Nanobody edits against a LAGLIDADG homing endonuclease domain

The target was a LAGLIDADG homing endonuclease domain-containing protein from the Patescibacteria group.

Target sequence: MVSADYIVGLTDGEGCFYVNLRPDATPRSKQSAVETHFYLKLRDDHLDLLKEVKEAFGCGAIYYQKERRQNHSPCYRFGINSQKDVQEVLIPFFEEHPLRGPKQVSFLLFKQIAKMVFTKEHLTSEGLEKIRRLKLTMNHRARPVREIRSPGGNVTKP

Starting nanobody, numbered sequentially rather than by an antibody scheme: QVQLQESGGGLVQAGGSLKLSCTASGLTDELGIMGWFRQIARKKREFVASIMIRIELRNYLDSVKGRFIISRDDAKNTLYLQMNSLKPEDTAVYYCAAGRRPRRFKDESEYDYWGQGTQVTVSS

Modelled complex:
């Protein structure tokens, strides 16, 4: 059975707190321009483990990710993608069970951004600019290697 | 297939403490969440506290945060609610609840099993 400590350890190694700022976002837009996601991506032989993580959280989804690059194995990705689940399950979980590695700082910045989205601060020019600065801080701390192509990513590399 | 039995309710003066217990029996292996709800007279039943068993995530109603502590003894299949610094507005029937999937922990419809309730009365 997957425990809280196991999930913390797995997240320290394999987890990703991802913030997406869509390029067409404007203060005039009524749709959310800021998305907050949590991902665990593991090779395809770890599907049963990701199913256990999903059952433990009681939320999220598992996606199959075809490998597009030569010499890379296919993966499954567990994701917590809805703002409700991020606010009610994901953030409180890591508040109660803190990460032990460098991703703790990524989590704290992610949490601050997620709180601003929840209170709708991202709908103002000032709030959106603050979110951009926080995201830049997340990227600065994670910038050791050449950027891997990502889906327009505004999260720590990759 | 799961039976829940509450105990520990009673009458207490404001500022006092009570500890509620809820023992689960039957097919308990698949439970993913346990929690407490309360019904104040003439009001809708409201969420008080929960624990998502596998990830050990505890959640509380804002008005009880810091005063109530939810805990669970795995070996005894028993859920506890330590209630401290009780106020007259905490007077209610307290219900133990359990569910298989911890999706909407504040939503009573997500809990499959319910106890009969235990009365807590806090006098001023």

All structures and binding effects described here were computed, not measured.

The first candidate changed the binder's Arg54 to Ile in CDR2, where the arginine lay against the target's Met1, Glu55 and Ala56. It was a poorer predicted binder than the starting design, which remained the reference, and it had no reliable pose. A short, branched side chain probably lacked the reach and charge that suited a site beside a glutamate.

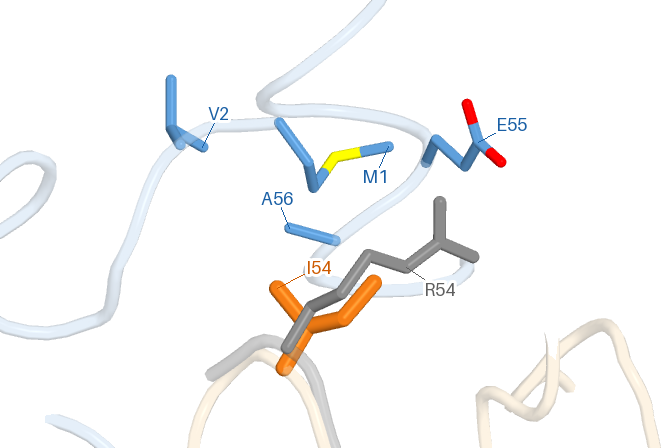
Arg54 to Ile near target Met1, Glu55 and Ala56, with the old side chain gray, the new one orange and target residues blue. Only one of the repeated predictions is pictured each time, with dashes for its possible hydrogen bonds; the text goes by what most predictions agree on, which may be fewer bonds.

Next came Ile55 to Pro with Arg58 to Lys, both in CDR2. Ile55 touched the target's Ala56, Phe57 and Phe93, and its backbone hydrogen-bonded to His97. Arg58 held target Glu96 through a salt bridge and a backbone hydrogen bond. This candidate was far inferior by the score and could not be placed with confidence. Proline lacks an amide hydrogen and restricts the backbone, so it may have disturbed the bond to His97, though the lysine could also have contributed.

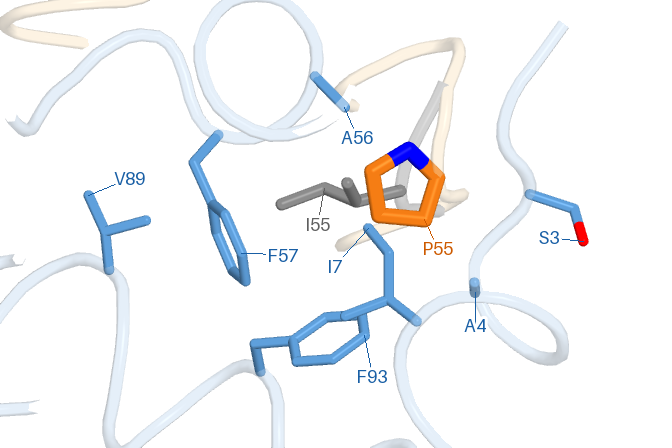
Ile55 to Pro, overlaid on the reference pose, near target Ala56, Phe57 and Phe93.

Leu57 to Ile altered a CDR2 residue resting on the target's helical Val89 and Pro92. The result was a poorer predicted binder with an uncertain pose. Since both residues are hydrophobic and equal in size, branching nearer the backbone was the likely problem.

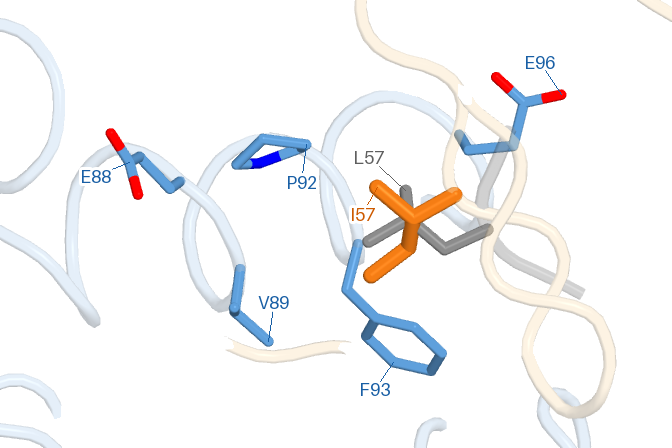
Leu57 to Ile near target Val89 and Pro92.

Another candidate paired Met52 to Ile with Leu57 to Asn. Both original CDR2 side chains touched target Val89, and Leu57 also met Pro92. It was a much poorer predicted binder, and no dependable pose emerged. A polar amide plausibly suited this nonpolar patch badly, but the loss of the flexible methionine was not tested separately.

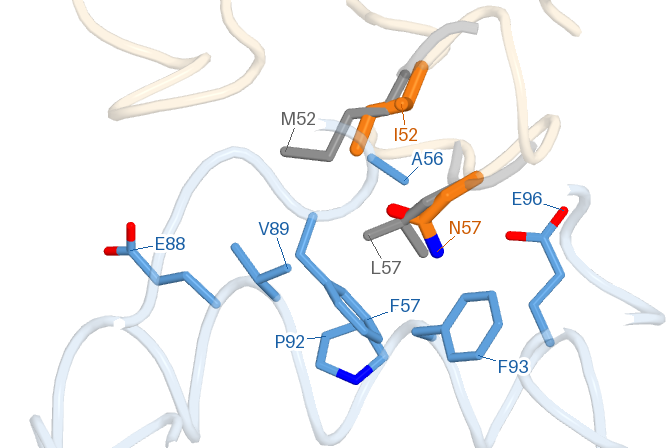
Leu57 to Asn and Met52 to Ile, overlaid on the reference pose, near target Val89 and Pro92.

Glu56 to Trp in CDR2 came with Arg104 to Lys in CDR3. Glu56 made a backbone hydrogen bond to target His97, while Arg104 only grazed target Lys84. By the score the pair was inferior, and its placement was unresolved. The bulky indole may have crowded the loop near His97, although neither edit was isolated.

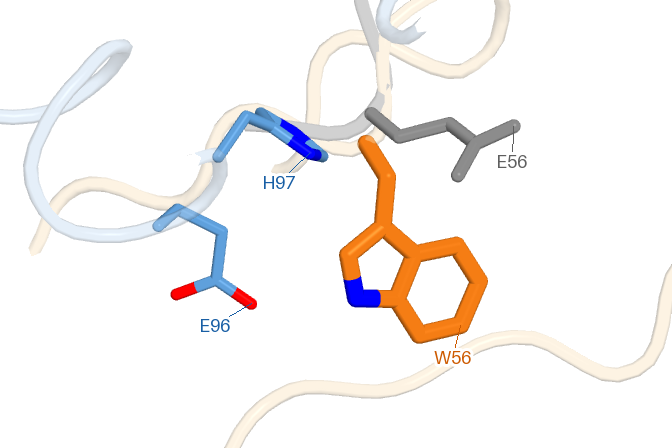
Glu56 to Trp near target Glu96 and His97.

Ile55 to Leu revisited the residue that touched target Ala56, Phe57 and Phe93 and bonded to His97. This was a better predicted binder and became the reference. Leucine kept all those contacts, and the binder's Glu56 now lay against target Ala4. Moving the branch outward probably let the loop settle more closely into this hydrophobic site.

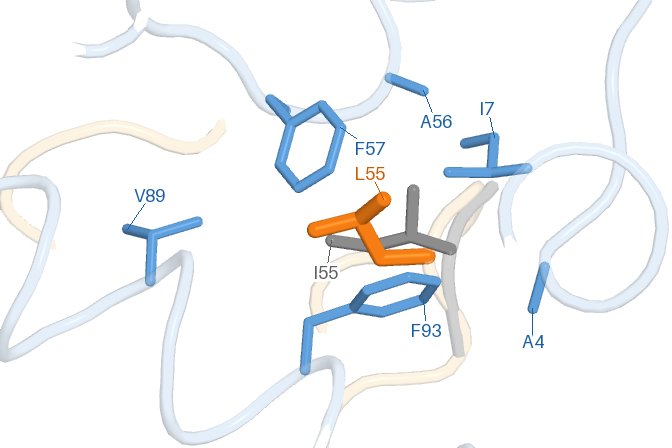
Ile55 to Leu among target Ala4, Ala56, Phe57 and Phe93.

Arg58 to Pro and Asn59 to His were made together in CDR2. Arg58 formed a salt bridge with target Glu96, and Asn59 brushed target Glu88. The candidate was far superior by the score, and both edits were carried forward. Pro58 only skimmed Glu96, while His59 hydrogen-bonded to the backbone of Glu88. That bond, a stiffer loop or both may have outweighed the lost salt bridge.

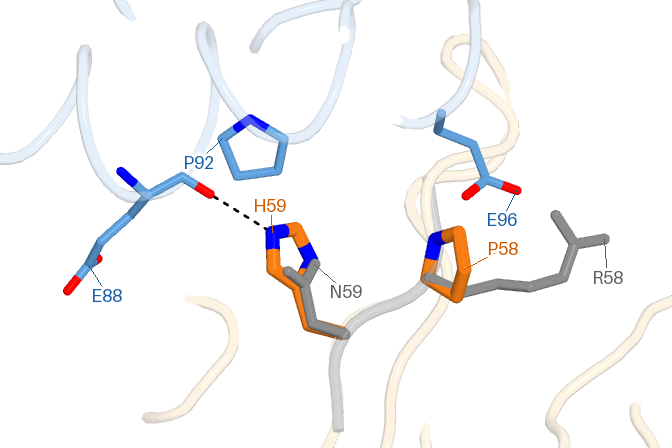
Arg58 to Pro and Asn59 to His near target Glu88, Pro92 and Glu96.

Leu55 to Arg replaced the side chain nestled against target Ala56, Phe57 and Phe93. A far poorer predicted binder resulted, without a trustworthy pose. Placing a long, charged group among aromatic and aliphatic residues was probably costly.

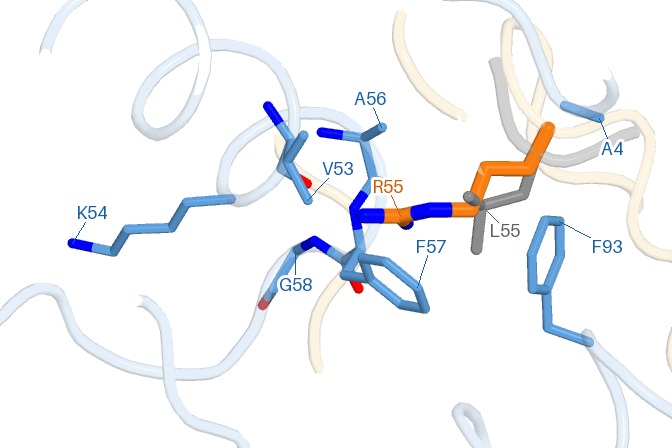
Leu55 to Arg, overlaid on the reference pose, near target Ala56, Phe57 and Phe93.

Glu108 to Ala changed a CDR3 residue with no persistent target contact. The candidate was about level by the score and was not kept. Alanine also stayed clear of the target, consistent with a position outside the interface.

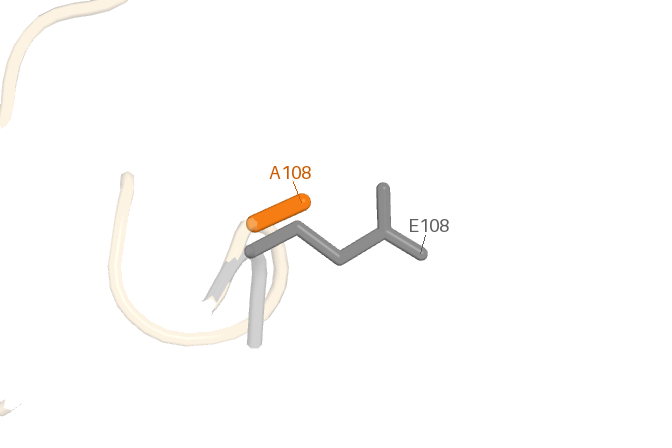
Glu108 to Ala, with no target residue close enough to draw.

Leu55 to Ile was then combined with Arg104 to Leu. Leu55 still occupied the target's Ala56, Phe57 and Phe93 site, and Arg104 had no lasting contact. This was a much poorer predicted binder. Ile55 kept the same partners, Leu104 grazed target Lys84, and the binder's Arg54 gained a salt bridge to target Glu55. However, Arg54 lost a backbone-to-backbone hydrogen bond with target Ala4, and Glu56 lost its contact there too. This fitted the earlier preference for leucine at 55, though Leu104 may have shared the blame.

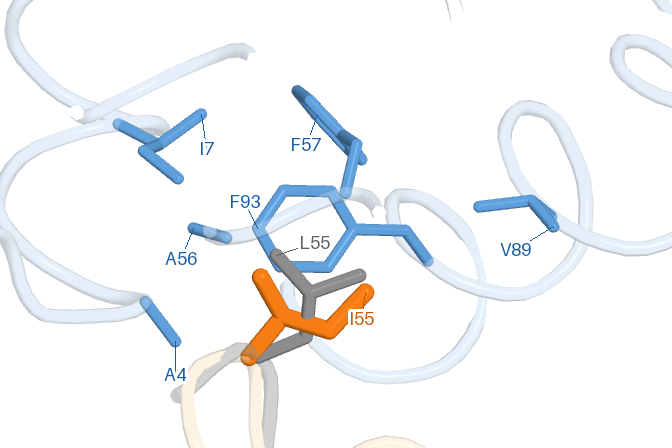
Leu55 to Ile among target Ala4, Ala56, Phe57 and Phe93.

Leu55 to Phe came with Leu57 to Asp. Leu55 touched target Ala56, Phe57 and Phe93, while Leu57 now lay on Pro92, Phe93 and Glu96. The candidate proved far inferior by the score, with no settled pose. The ring may have been too large, and aspartate would have brought negative charge onto a nonpolar surface beside Glu96. Either could have been responsible.

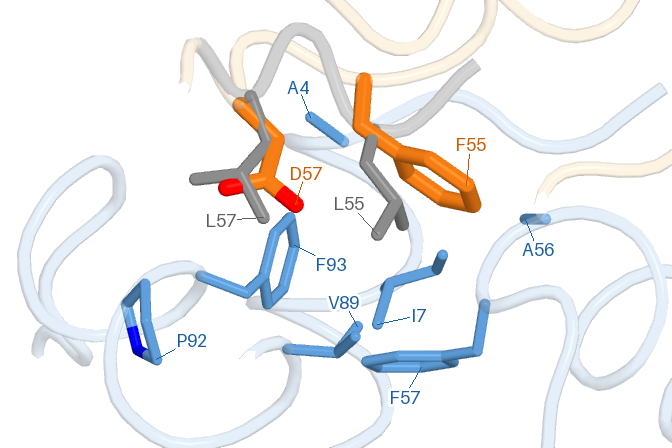
Leu55 to Phe and Leu57 to Asp, overlaid on the reference pose, near target Phe57, Pro92 and Phe93.

In CDR3, Pro102 to Ala accompanied Arg104 to Ile. Pro102 sat against Gly58 in a target loop, and Arg104 made no regular contact. The pair gave a poorer predicted binder. Ala102 only brushed target Ala56 and Gly58, Ile104 found no partner, and the binder's Phe105 lost its contact with target Glu88. The proline may have both covered Gly58 and shaped CDR3, although its edit was not tested alone.

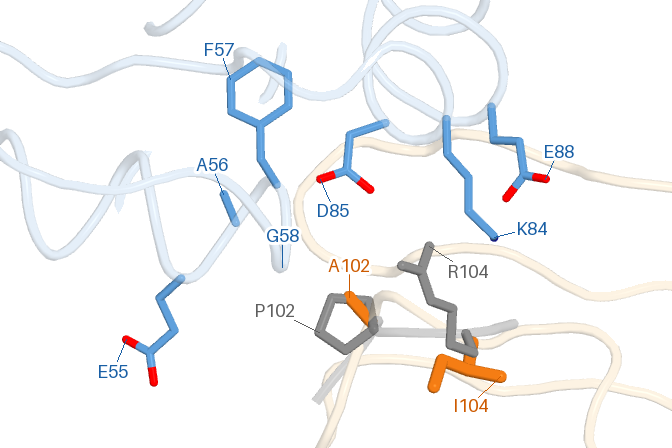
Pro102 to Ala and Arg104 to Ile near target Ala56, Gly58 and Glu88.

Asp29 to Ser in CDR1 was paired with Glu108 to Ala. Neither acidic residue touched the target consistently. The candidate was superior by the score and became the reference with both edits. The new residues also stayed off the target, so contacts did not explain the gain. Because Glu108 to Ala alone had been neutral, the benefit probably came from Ser29 or from the combination.

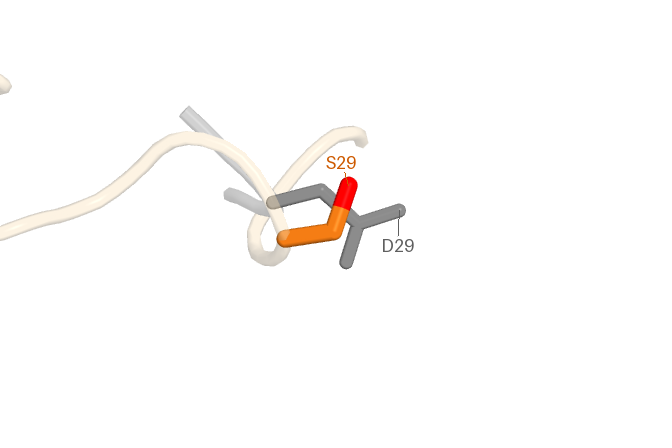
Asp29 to Ser, with no target residue close enough to draw.

Thr28 to Ile in CDR1 and Arg101 to Ser in CDR3 changed residues with no stable target contact. This was a comparable predicted binder, and the reference stood. Neither replacement engaged the target. The binder's Lys106 gained a salt bridge to target Glu88, apparently without net benefit.

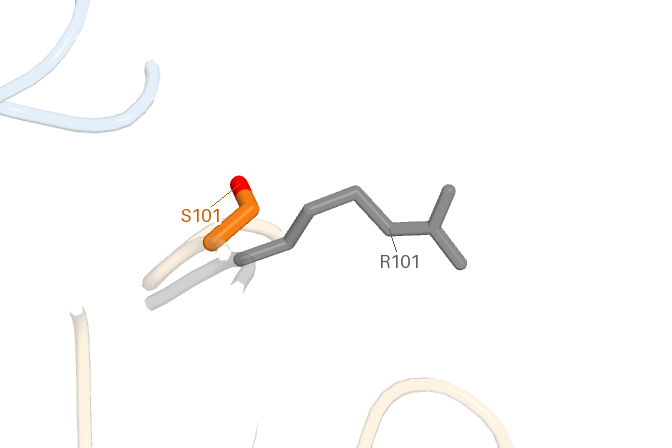
Arg101 to Ser, with no target residue close enough to draw.

Leu55 to Pro was combined with Leu57 to Pro. Leu55 touched target Ala56, Phe57 and Phe93 and bonded to His97, while Leu57 covered Val89, Pro92 and Phe93. The score placed this candidate as far inferior, and its pose was undetermined. The prolines probably removed hydrophobic bulk and distorted the CDR2 backbone.

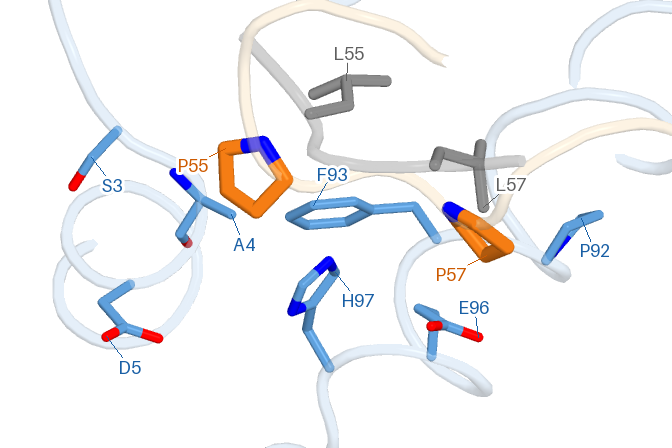
Leu55 to Pro and Leu57 to Pro, overlaid on the reference pose, near target Pro92, Phe93 and His97.

Arg104 to Gly removed a side chain that had no sustained target contact. The candidate was essentially unchanged by the score and was not adopted. Glycine made no contact, and the binder's Arg103 lost its touch on target Gly58. Arg104 thus seemed dispensable, suggesting that the earlier paired losses came from the partner edits or from the particular residues placed at 104.

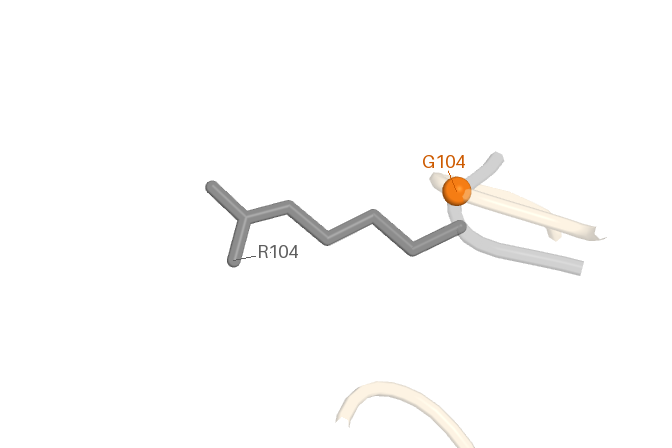
Arg104 to Gly, with no target residue close enough to draw.

The best design carried Asp29 to Ser, Ile55 to Leu, Arg58 to Pro, Asn59 to His and Glu108 to Ala. It was a far better predicted binder than the start, with a confidently modelled interface.

Final sequence: QVQLQESGGGLVQAGGSLKLSCTASGLTSELGIMGWFRQIARKKREFVASIMIRLELPHYLDSVKGRFIISRDDAKNTLYLQMNSLKPEDTAVYYCAAGRRPRRFKDASEYDYWGQGTQVTVSS

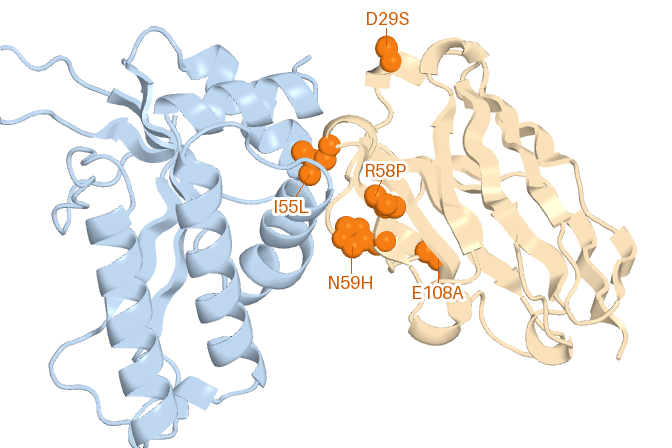
The final complex, with the target pale blue, the binder pale orange and side chains that differ from the start as orange spheres.

The predictions favored a binder whose CDR2 covered the target's hydrophobic helical surface. Leucine was preferred at 55, against target Ala56, Phe57 and Phe93, and at 57, against Val89, Pro92 and Phe93, with Met52 alongside on Phe57 and Val89. Around this core, the long Arg54 reached target Met1 and Ala56, and backbone hydrogen bonds joined Arg54 to Ala4 and both Leu55 and Glu56 to His97. Pro58 against target Glu96 and His59 bonded to the Glu88 backbone were favored as a pair. In CDR3, Pro102 covered target Gly58, and the positive Arg103, never itself edited, formed salt bridges with Asp85 and Glu88.

The predictions argued against isoleucine at 54, 55 or 57 and against arginine at 55. Less certainly, since the edits came in pairs, they disfavored proline at 55 or 57, polar or acidic residues at 57, large rings at 55 or 56, and replacing Met52 or Pro102. Positions 28, 101 and 108 tolerated the changes tried, as did 104 with glycine, while serine at 29 appeared helpful without touching the target.